# Substitutions in a minibinder against an Spx/MgsR family regulator

The target was a bacterial Spx/MgsR family transcriptional regulator.

Target sequence: MLFVHYPKCTTCKRAKKWLDEHQISYEERDIKENNPSLEELKEWYQRSGLPLKRFFNTSGMLYKEMKLKDKLPEMSEDEQLALLASDGMLVKRPIVVTEDQVLVGFKEAQWEEEL

Starting binder sequence: SLKFFSKRELKRMLAIVIRIVKGIKRLLANPNLSGFLRAIAKKELIKWKTFKQQIRNRIEDVEEEEANQ

Structure prediction before any mutation:
Amino acid sequence: MLFVHYPKCTTCKRAKKWLDEHQISYEERDIKENNPSLEELKEWYQRSGLPLKRFFNTSGMLYKEMKLKDKLPEMSEDEQLALLASDGMLVKRPIVVTEDQVLVGFKEAQWEEEL
Amino acid sequence: SLKFFSKRELKRMLAIVIRIVKGIKRLLANPNLSGFLRAIAKKELIKWKTFKQQIRNRIEDVEEEEANQ
């Protein structure tokens, strides 16, 4: 299981603690230092079943500064994926990737059901 | 279409679909399940997991709409 997170993020710290308390094995990946590739984001998007907007870090400084709330509806999916691949700080975290699932954001009730 | 259901109804539907998915996963965990029944169960699992995610997506859309009012 791949755990994509930002170590300084409080939500990611809670998610990591949850994984450790449940004795779930995972490989860590820093979303800033080793950001998701375009190919990975395409695959994760398809596997997740989520609308693409859920992959954006909407509370983040870059999201707000770039005014993405107003711009994303005007962009194609390929353009949005390229944008996410350009800077890991635009990507919603944490992300869990397994063989059959991609979970975006830490939701404890969902993680207890799925993991 | 899921747009006609209230948030409460969607959450009830989600709970039911979660149980269905768990039941299919338990069936697939049986090593003695026939190859024919295994193939059917795998197709059903995909269908129900897809519907589960659609319900979750709809609930999140409703919650987002409420937060923007």

All structures and outcomes described here were predicted by computation, and none was measured in an experiment.

## Round 1: K49Y and T50I

The substitutions K49Y and T50I, in the binder's second helix, together scored above the starting design. K49 had formed a salt bridge with target D100, whereas the tyrosine lay against target Q101 and hydrogen-bonded to the backbone of V102, a strand residue. T50 had lacked a steady partner, but isoleucine reached target G49, where the absence of a side chain leaves the loop backbone accessible. Either change could have supplied the gain, and both entered the parent sequence.

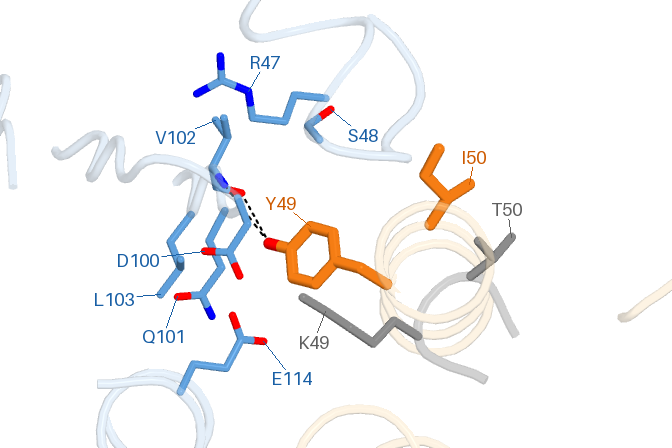
K49Y and T50I near target R47, D100, Q101 and V102, with old side chains in gray, new ones in orange and target residues in blue. Only one of the repeated predictions is pictured each time, with dashes for its possible hydrogen bonds; the discussion ignores those that don't recur across predictions.

## Round 2: I18A

With I18A in the first helix, the design was expected to be a stronger binder than its parent. Isoleucine had rested against target E113, which alanine only grazed. Elsewhere, binder K25 gained a salt bridge and a backbone hydrogen bond with target E114. Taking a bulky hydrophobic group away from a carboxylate may have let the helix settle more comfortably. A18 was carried forward.

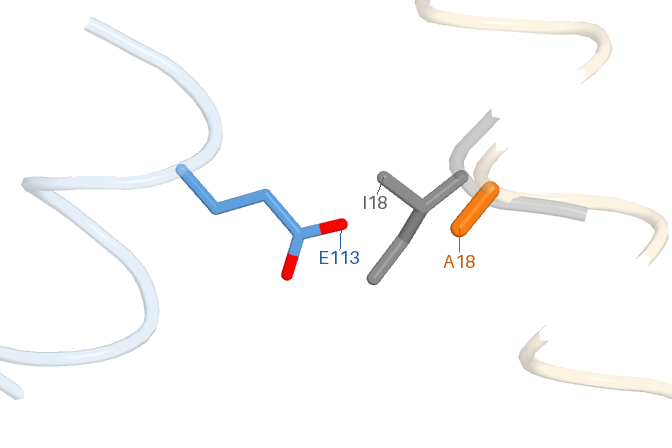
I18A beside target E113.

## Round 3: A18K and K42Y

Combining A18K in the first helix with K42Y in the second scored far below the parent sequence. The new lysine formed a salt bridge with target E113, while the tyrosine traded K42's salt bridge with target E99 for a hydrogen bond to that residue's backbone. Binder K25 left target E114 and paired with D100. Renewed bulk at position 18 may have disturbed the fit, but its effect could not be separated from that of K42Y. Neither was kept.

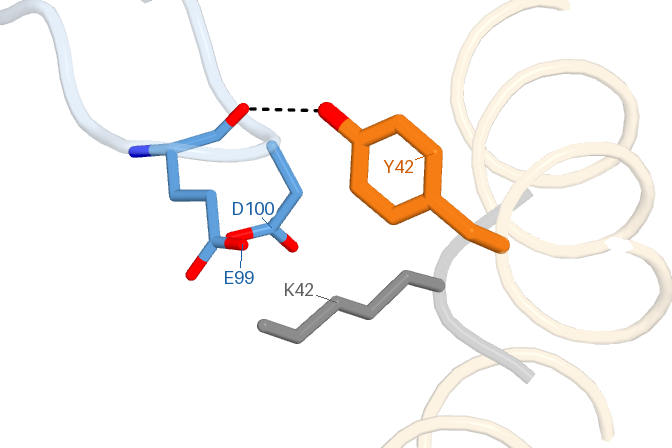
K42Y with target E99 and D100.

## Round 4: E60W

E60W, in the second helix, scored about level with the parent sequence. Glutamate had made salt bridges with target R54 and K107, and tryptophan instead lay against both residues and L50. An indole can sit well along the long side chains of arginine and lysine, so the new packing perhaps just offset the lost charge pairs. Binder K25 also lost its bonds to target E114. The parent retained E60.

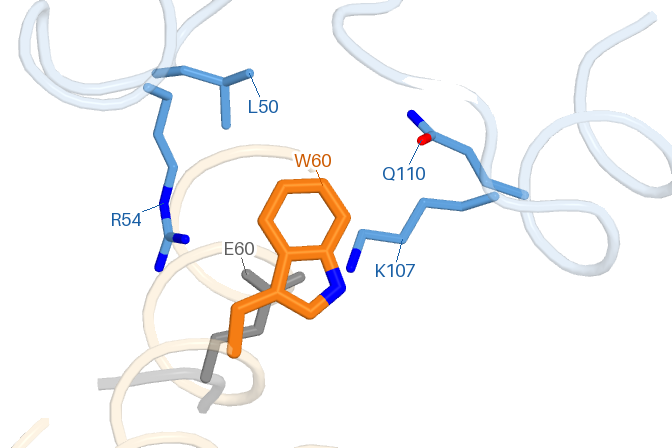
E60W among target L50, R54, K107 and Q110.

## Round 5: I50V and E64P

A much weaker binder was expected from I50V with E64P, both in the second helix. Valine preserved isoleucine's contacts with target R47 and G49, but proline gave up E64's salt bridge to target R54, and binder Q53 lost its hydrogen bond to target Q110. Proline lacks the amide hydrogen that a helix normally uses, making it a plausible cause, although the smaller valine may have contributed. The pair was discarded.

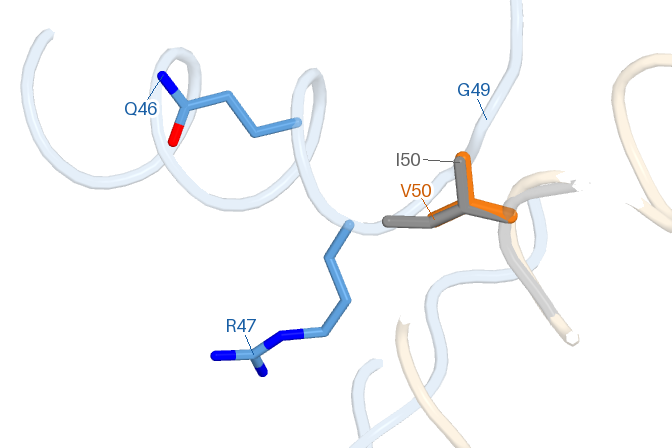
I50V near target Q46, R47 and G49.

## Round 6: K25I

The first-helix substitution K25I scored far below the parent sequence and was dropped. Lysine had hydrogen-bonded to target Q101 and the backbone of E114, and had formed a salt bridge with E114 as well. The variant could not be placed reliably on the target, so its contacts were unknown. A short, branched hydrocarbon presumably offered neither the reach nor the polar tip suited to this site.

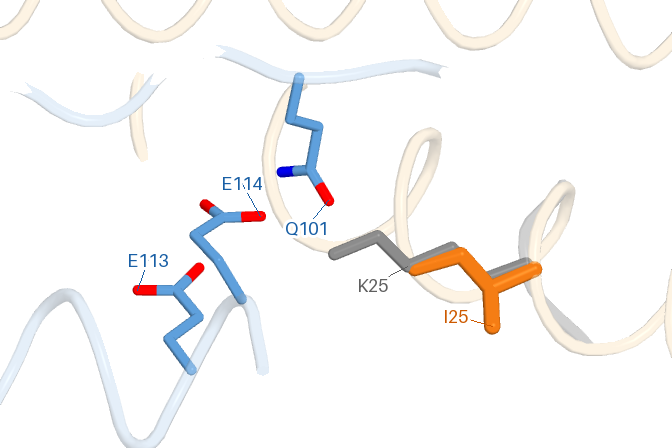
K25I, overlaid on the parent's pose, with target Q101, E113 and E114.

## Round 7: I46K

I46K, in the second helix, left predicted binding essentially unchanged. Isoleucine had leaned on target D100, yet lysine found no lasting partner despite that nearby negative charge. Binder Y49 gained a hydrogen bond to target E114, while binder K25 lost its salt bridge there. Such rearrangements may have cancelled out, with the flexible lysine remaining in solvent. The parent sequence kept I46.

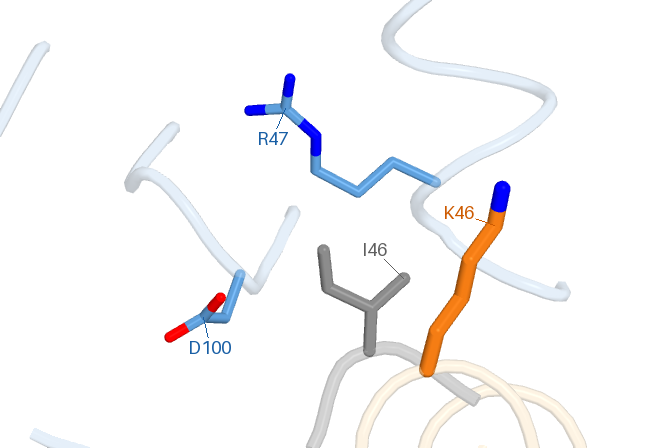
I46K with target R47 and D100.

## Round 8: I50L

Made alone, I50L scored below the parent sequence. Isoleucine had sat against target R47 and G49, whereas leucine only skimmed the stretch from Q46 to G49. Binder Y49 also lost its hydrogen bond to the backbone of target V102. Because the two side chains are isomers, the result suggested that shape mattered here as well as hydrophobicity. I50 stayed.

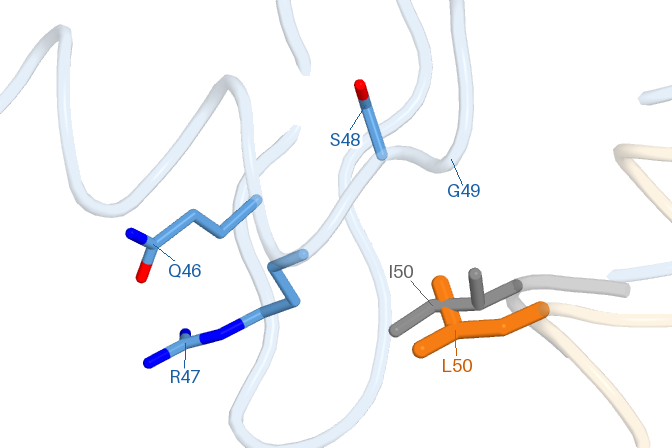
I50L alongside target Q46, R47, S48 and G49.

## Round 9: R56S

The variant carrying R56S in the second helix was expected to be a far weaker binder. Arginine had stretched across target Q110 and formed salt bridges with E113 and E114, while serine made no persistent contact. Binder K25 lost its salt bridge to target E114 too. This acidic face of the target helix appeared to need a long, positively charged partner, and R56 was retained.

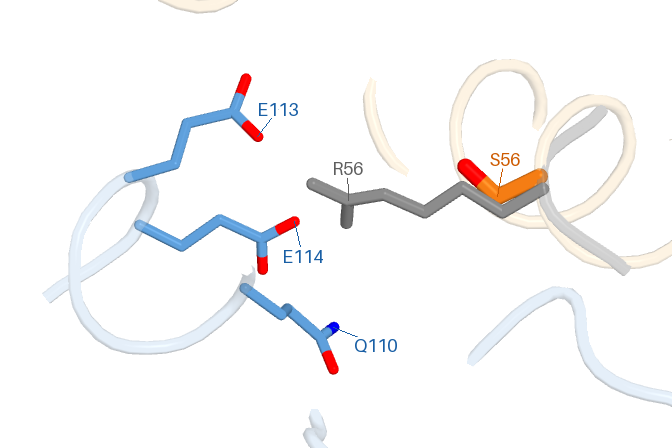
R56S opposite target Q110, E113 and E114.

## Round 10: Y49V

Y49V scored below the parent sequence and was not adopted. Tyrosine had contacted target Q101 and E114 and hydrogen-bonded to the V102 backbone, but valine kept only the Q101 contact. Binder I50 and Q54 also came away from target G49. Valine was probably too short to span the site, and its side chain could offer no hydrogen bond.

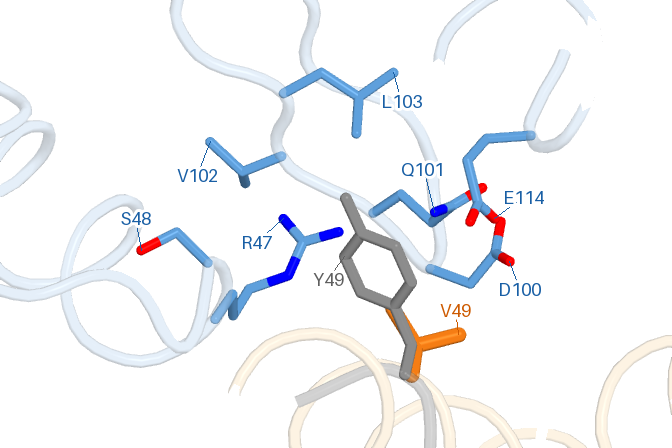
Y49V with target residues including Q101, V102 and E114.

## Round 11: I50D

I50D put the design far below its parent. Where isoleucine had covered target R47 and G49, the aspartate variant yielded no dependable model of the complex. The nearby arginine was evidently not enough to make an acid welcome, perhaps because a carboxylate would have to shed water to lie against the loop backbone. The parent sequence was unchanged.

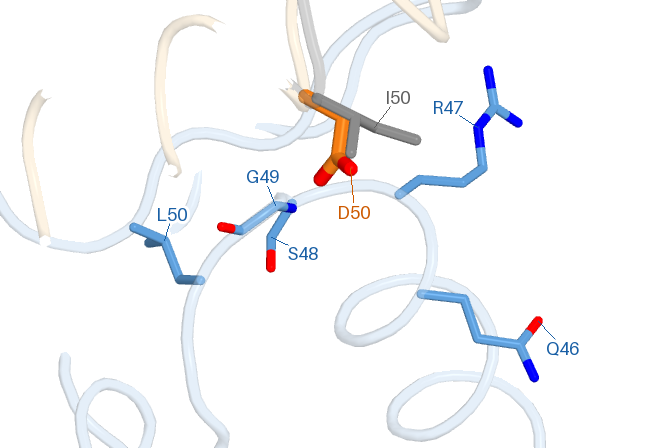
I50D, superimposed on the parent's pose, near target R47, S48 and G49.

## Round 12: Y49L and I50Y

Together, Y49L and I50Y were expected to give a weaker binder. Leucine touched target D100 and Q101 but lacked tyrosine's hydrogen bond to V102. The new tyrosine at binder position 50 kept the contact with target G49 and lost the one with R47. This was consistent with preferences for a polar tip at 49 and isoleucine's shape at 50, though neither effect was isolated. Both substitutions were set aside.

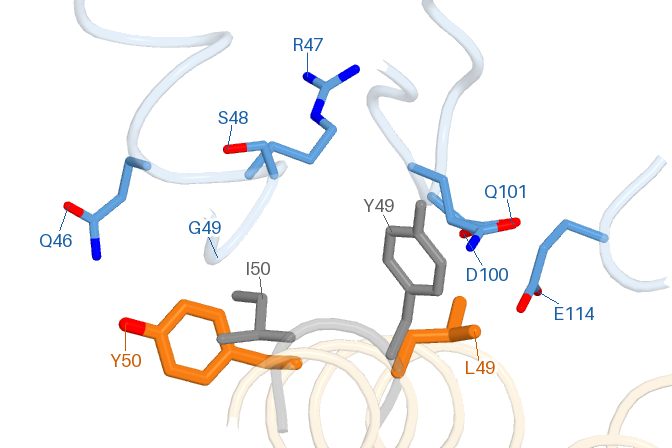
Y49L and I50Y near target R47, G49, D100 and Q101.

## Round 13: K42N and N57W

The second-helix pair K42N and N57W scored far below the parent sequence. Binder K42 had formed a salt bridge with target E99, and binder N57 had nestled against target P51 while hydrogen-bonding to R54. No trustworthy bound arrangement emerged for the variant. Tryptophan may have crowded the target loop, or the lost charge pair may have mattered, or both. Neither change went forward.

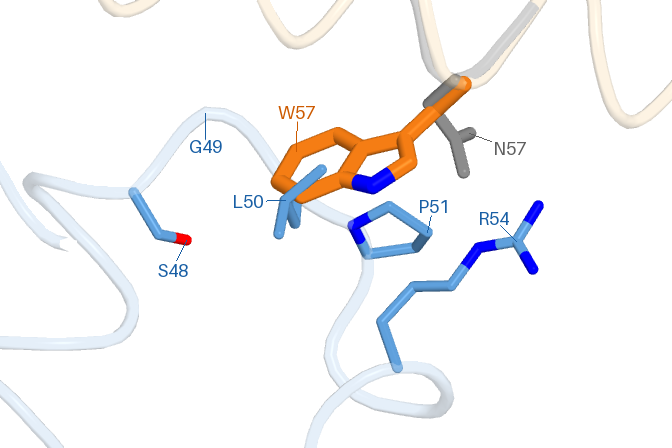
N57W, placed on the parent's pose, with target G49, L50, P51 and R54.

## Round 14: D61P

With D61P, late in the second helix, a weaker binder was expected. The aspartate's salt bridge to target R54 disappeared, and proline found no stable contact. The binder shifted on the target, its E60 losing salt bridges to target R54 and K107 and its E66 gaining a backbone hydrogen bond to target S59. Both the missing charge and distortion of the helix could have contributed. D61 remained in the parent sequence.

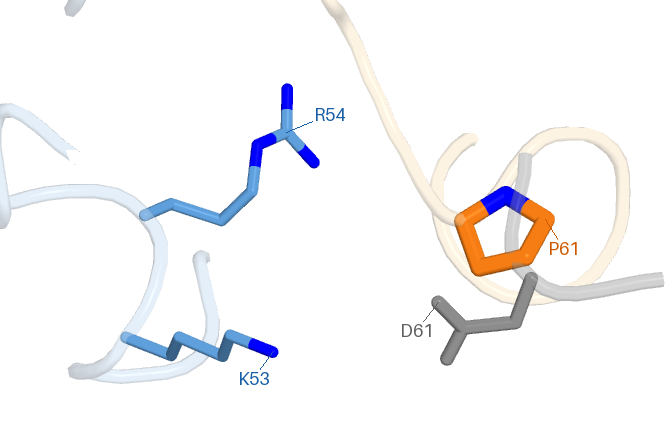
D61P beside target K53 and R54.

## Round 15: K22D and Y49K

K22D in the first helix, combined with Y49K in the second, scored above the parent sequence, and both were carried forward. The restored K49 gave up tyrosine's contacts with target V102 and E114, but lay along D100 and Q101, forming a salt bridge with the former and a hydrogen bond with the latter. Binder K25 lost its bonds to target E114, so these were apparently dispensable here.

Binder position 22 had no steady contact before or after, leaving any contribution from it unexplained. The comparison did not establish that lysine alone outperformed tyrosine.

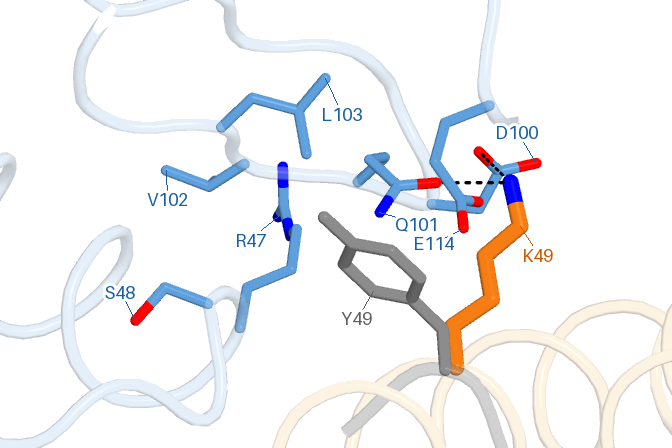
Y49K with target residues including D100, Q101, V102 and E114.

## Round 16: A18I

The reversion A18I scored below the new parent sequence. Alanine had by now no regular contact with the target, and isoleucine merely brushed target E113. The contacts alone did not explain the loss, but it agreed with round 2 in suggesting that a small side chain suited this position. A18 was kept.

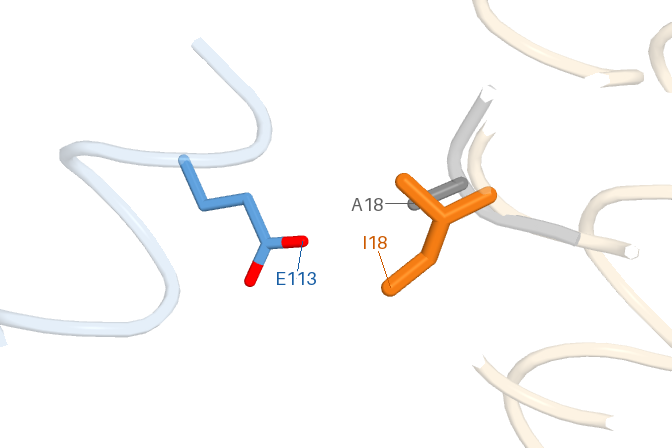
A18I next to target E113.

## Round 17: E60W

On the current parent sequence, E60W was expected to give a stronger binder, and it was adopted. Tryptophan again replaced the salt bridges to target R54 and K107 with packing, this time also touching Q110 rather than L50. Binder Q53, Q54 and N57 gained contacts with target S48, G49 and L50, respectively. The same substitution had been neutral in round 4, so the intervening K22D and Y49K may have let the helix seat the ring more favorably.

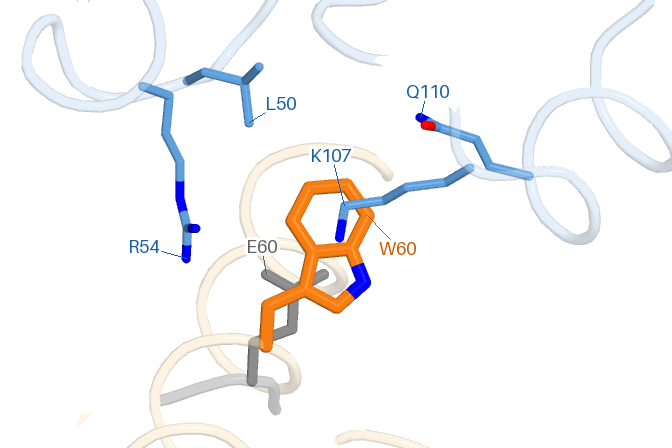
E60W with target L50, R54, K107 and Q110.

## The final design

The best design came from round 17 and scored far above the start. It carried I18A, K22D, T50I and E60W, with position 49 back at its original lysine, and its interface was predicted with confidence.

Final binder sequence: SLKFFSKRELKRMLAIVARIVDGIKRLLANPNLSGFLRAIAKKELIKWKIFKQQIRNRIWDVEEEEANQ

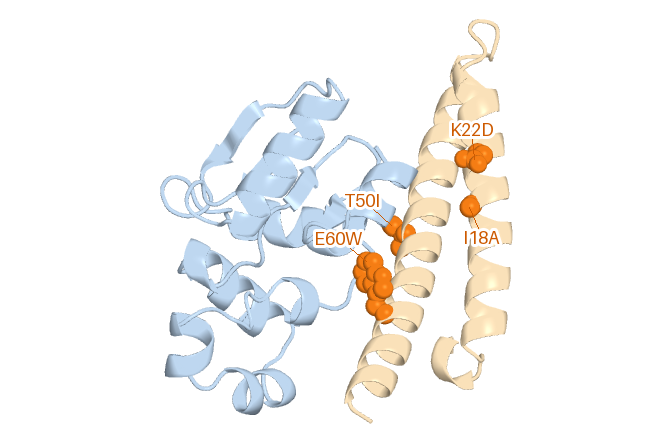
The whole final complex, with the target in pale blue, the binder in pale orange and side chains that differ from the start as orange spheres.

## What this target wanted from a binder

The predictions favored an interface carried by the binder's second helix, with charges matched to the target's. Binder K52 and R56 met the acidic target residues E113 and E114, while binder D61 paired with target K53 and R54, and binder E64 with that same arginine. Between these groups, binder Q53, Q54 and N57 lined the target from S48 to P51.

Isoleucine was the preferred residue at binder position 50, against target R47. Position 49 did best with a long, polar-tipped side chain, lysine or tyrosine, near target Q101. Tryptophan at binder position 60 could cover target R54, K107 and Q110, although its benefit depended on the surrounding sequence. In the first helix, the predictions favored a small residue at 18 and lysine over isoleucine at 25, even though K25 was not among the final contacts.

They disfavored shortening R56 to serine, placing aspartate or leucine at 50 or valine at 49, and introducing proline late in the second helix. Replacing K42 or enlarging N57 also fared poorly, but those changes were only tested alongside another substitution.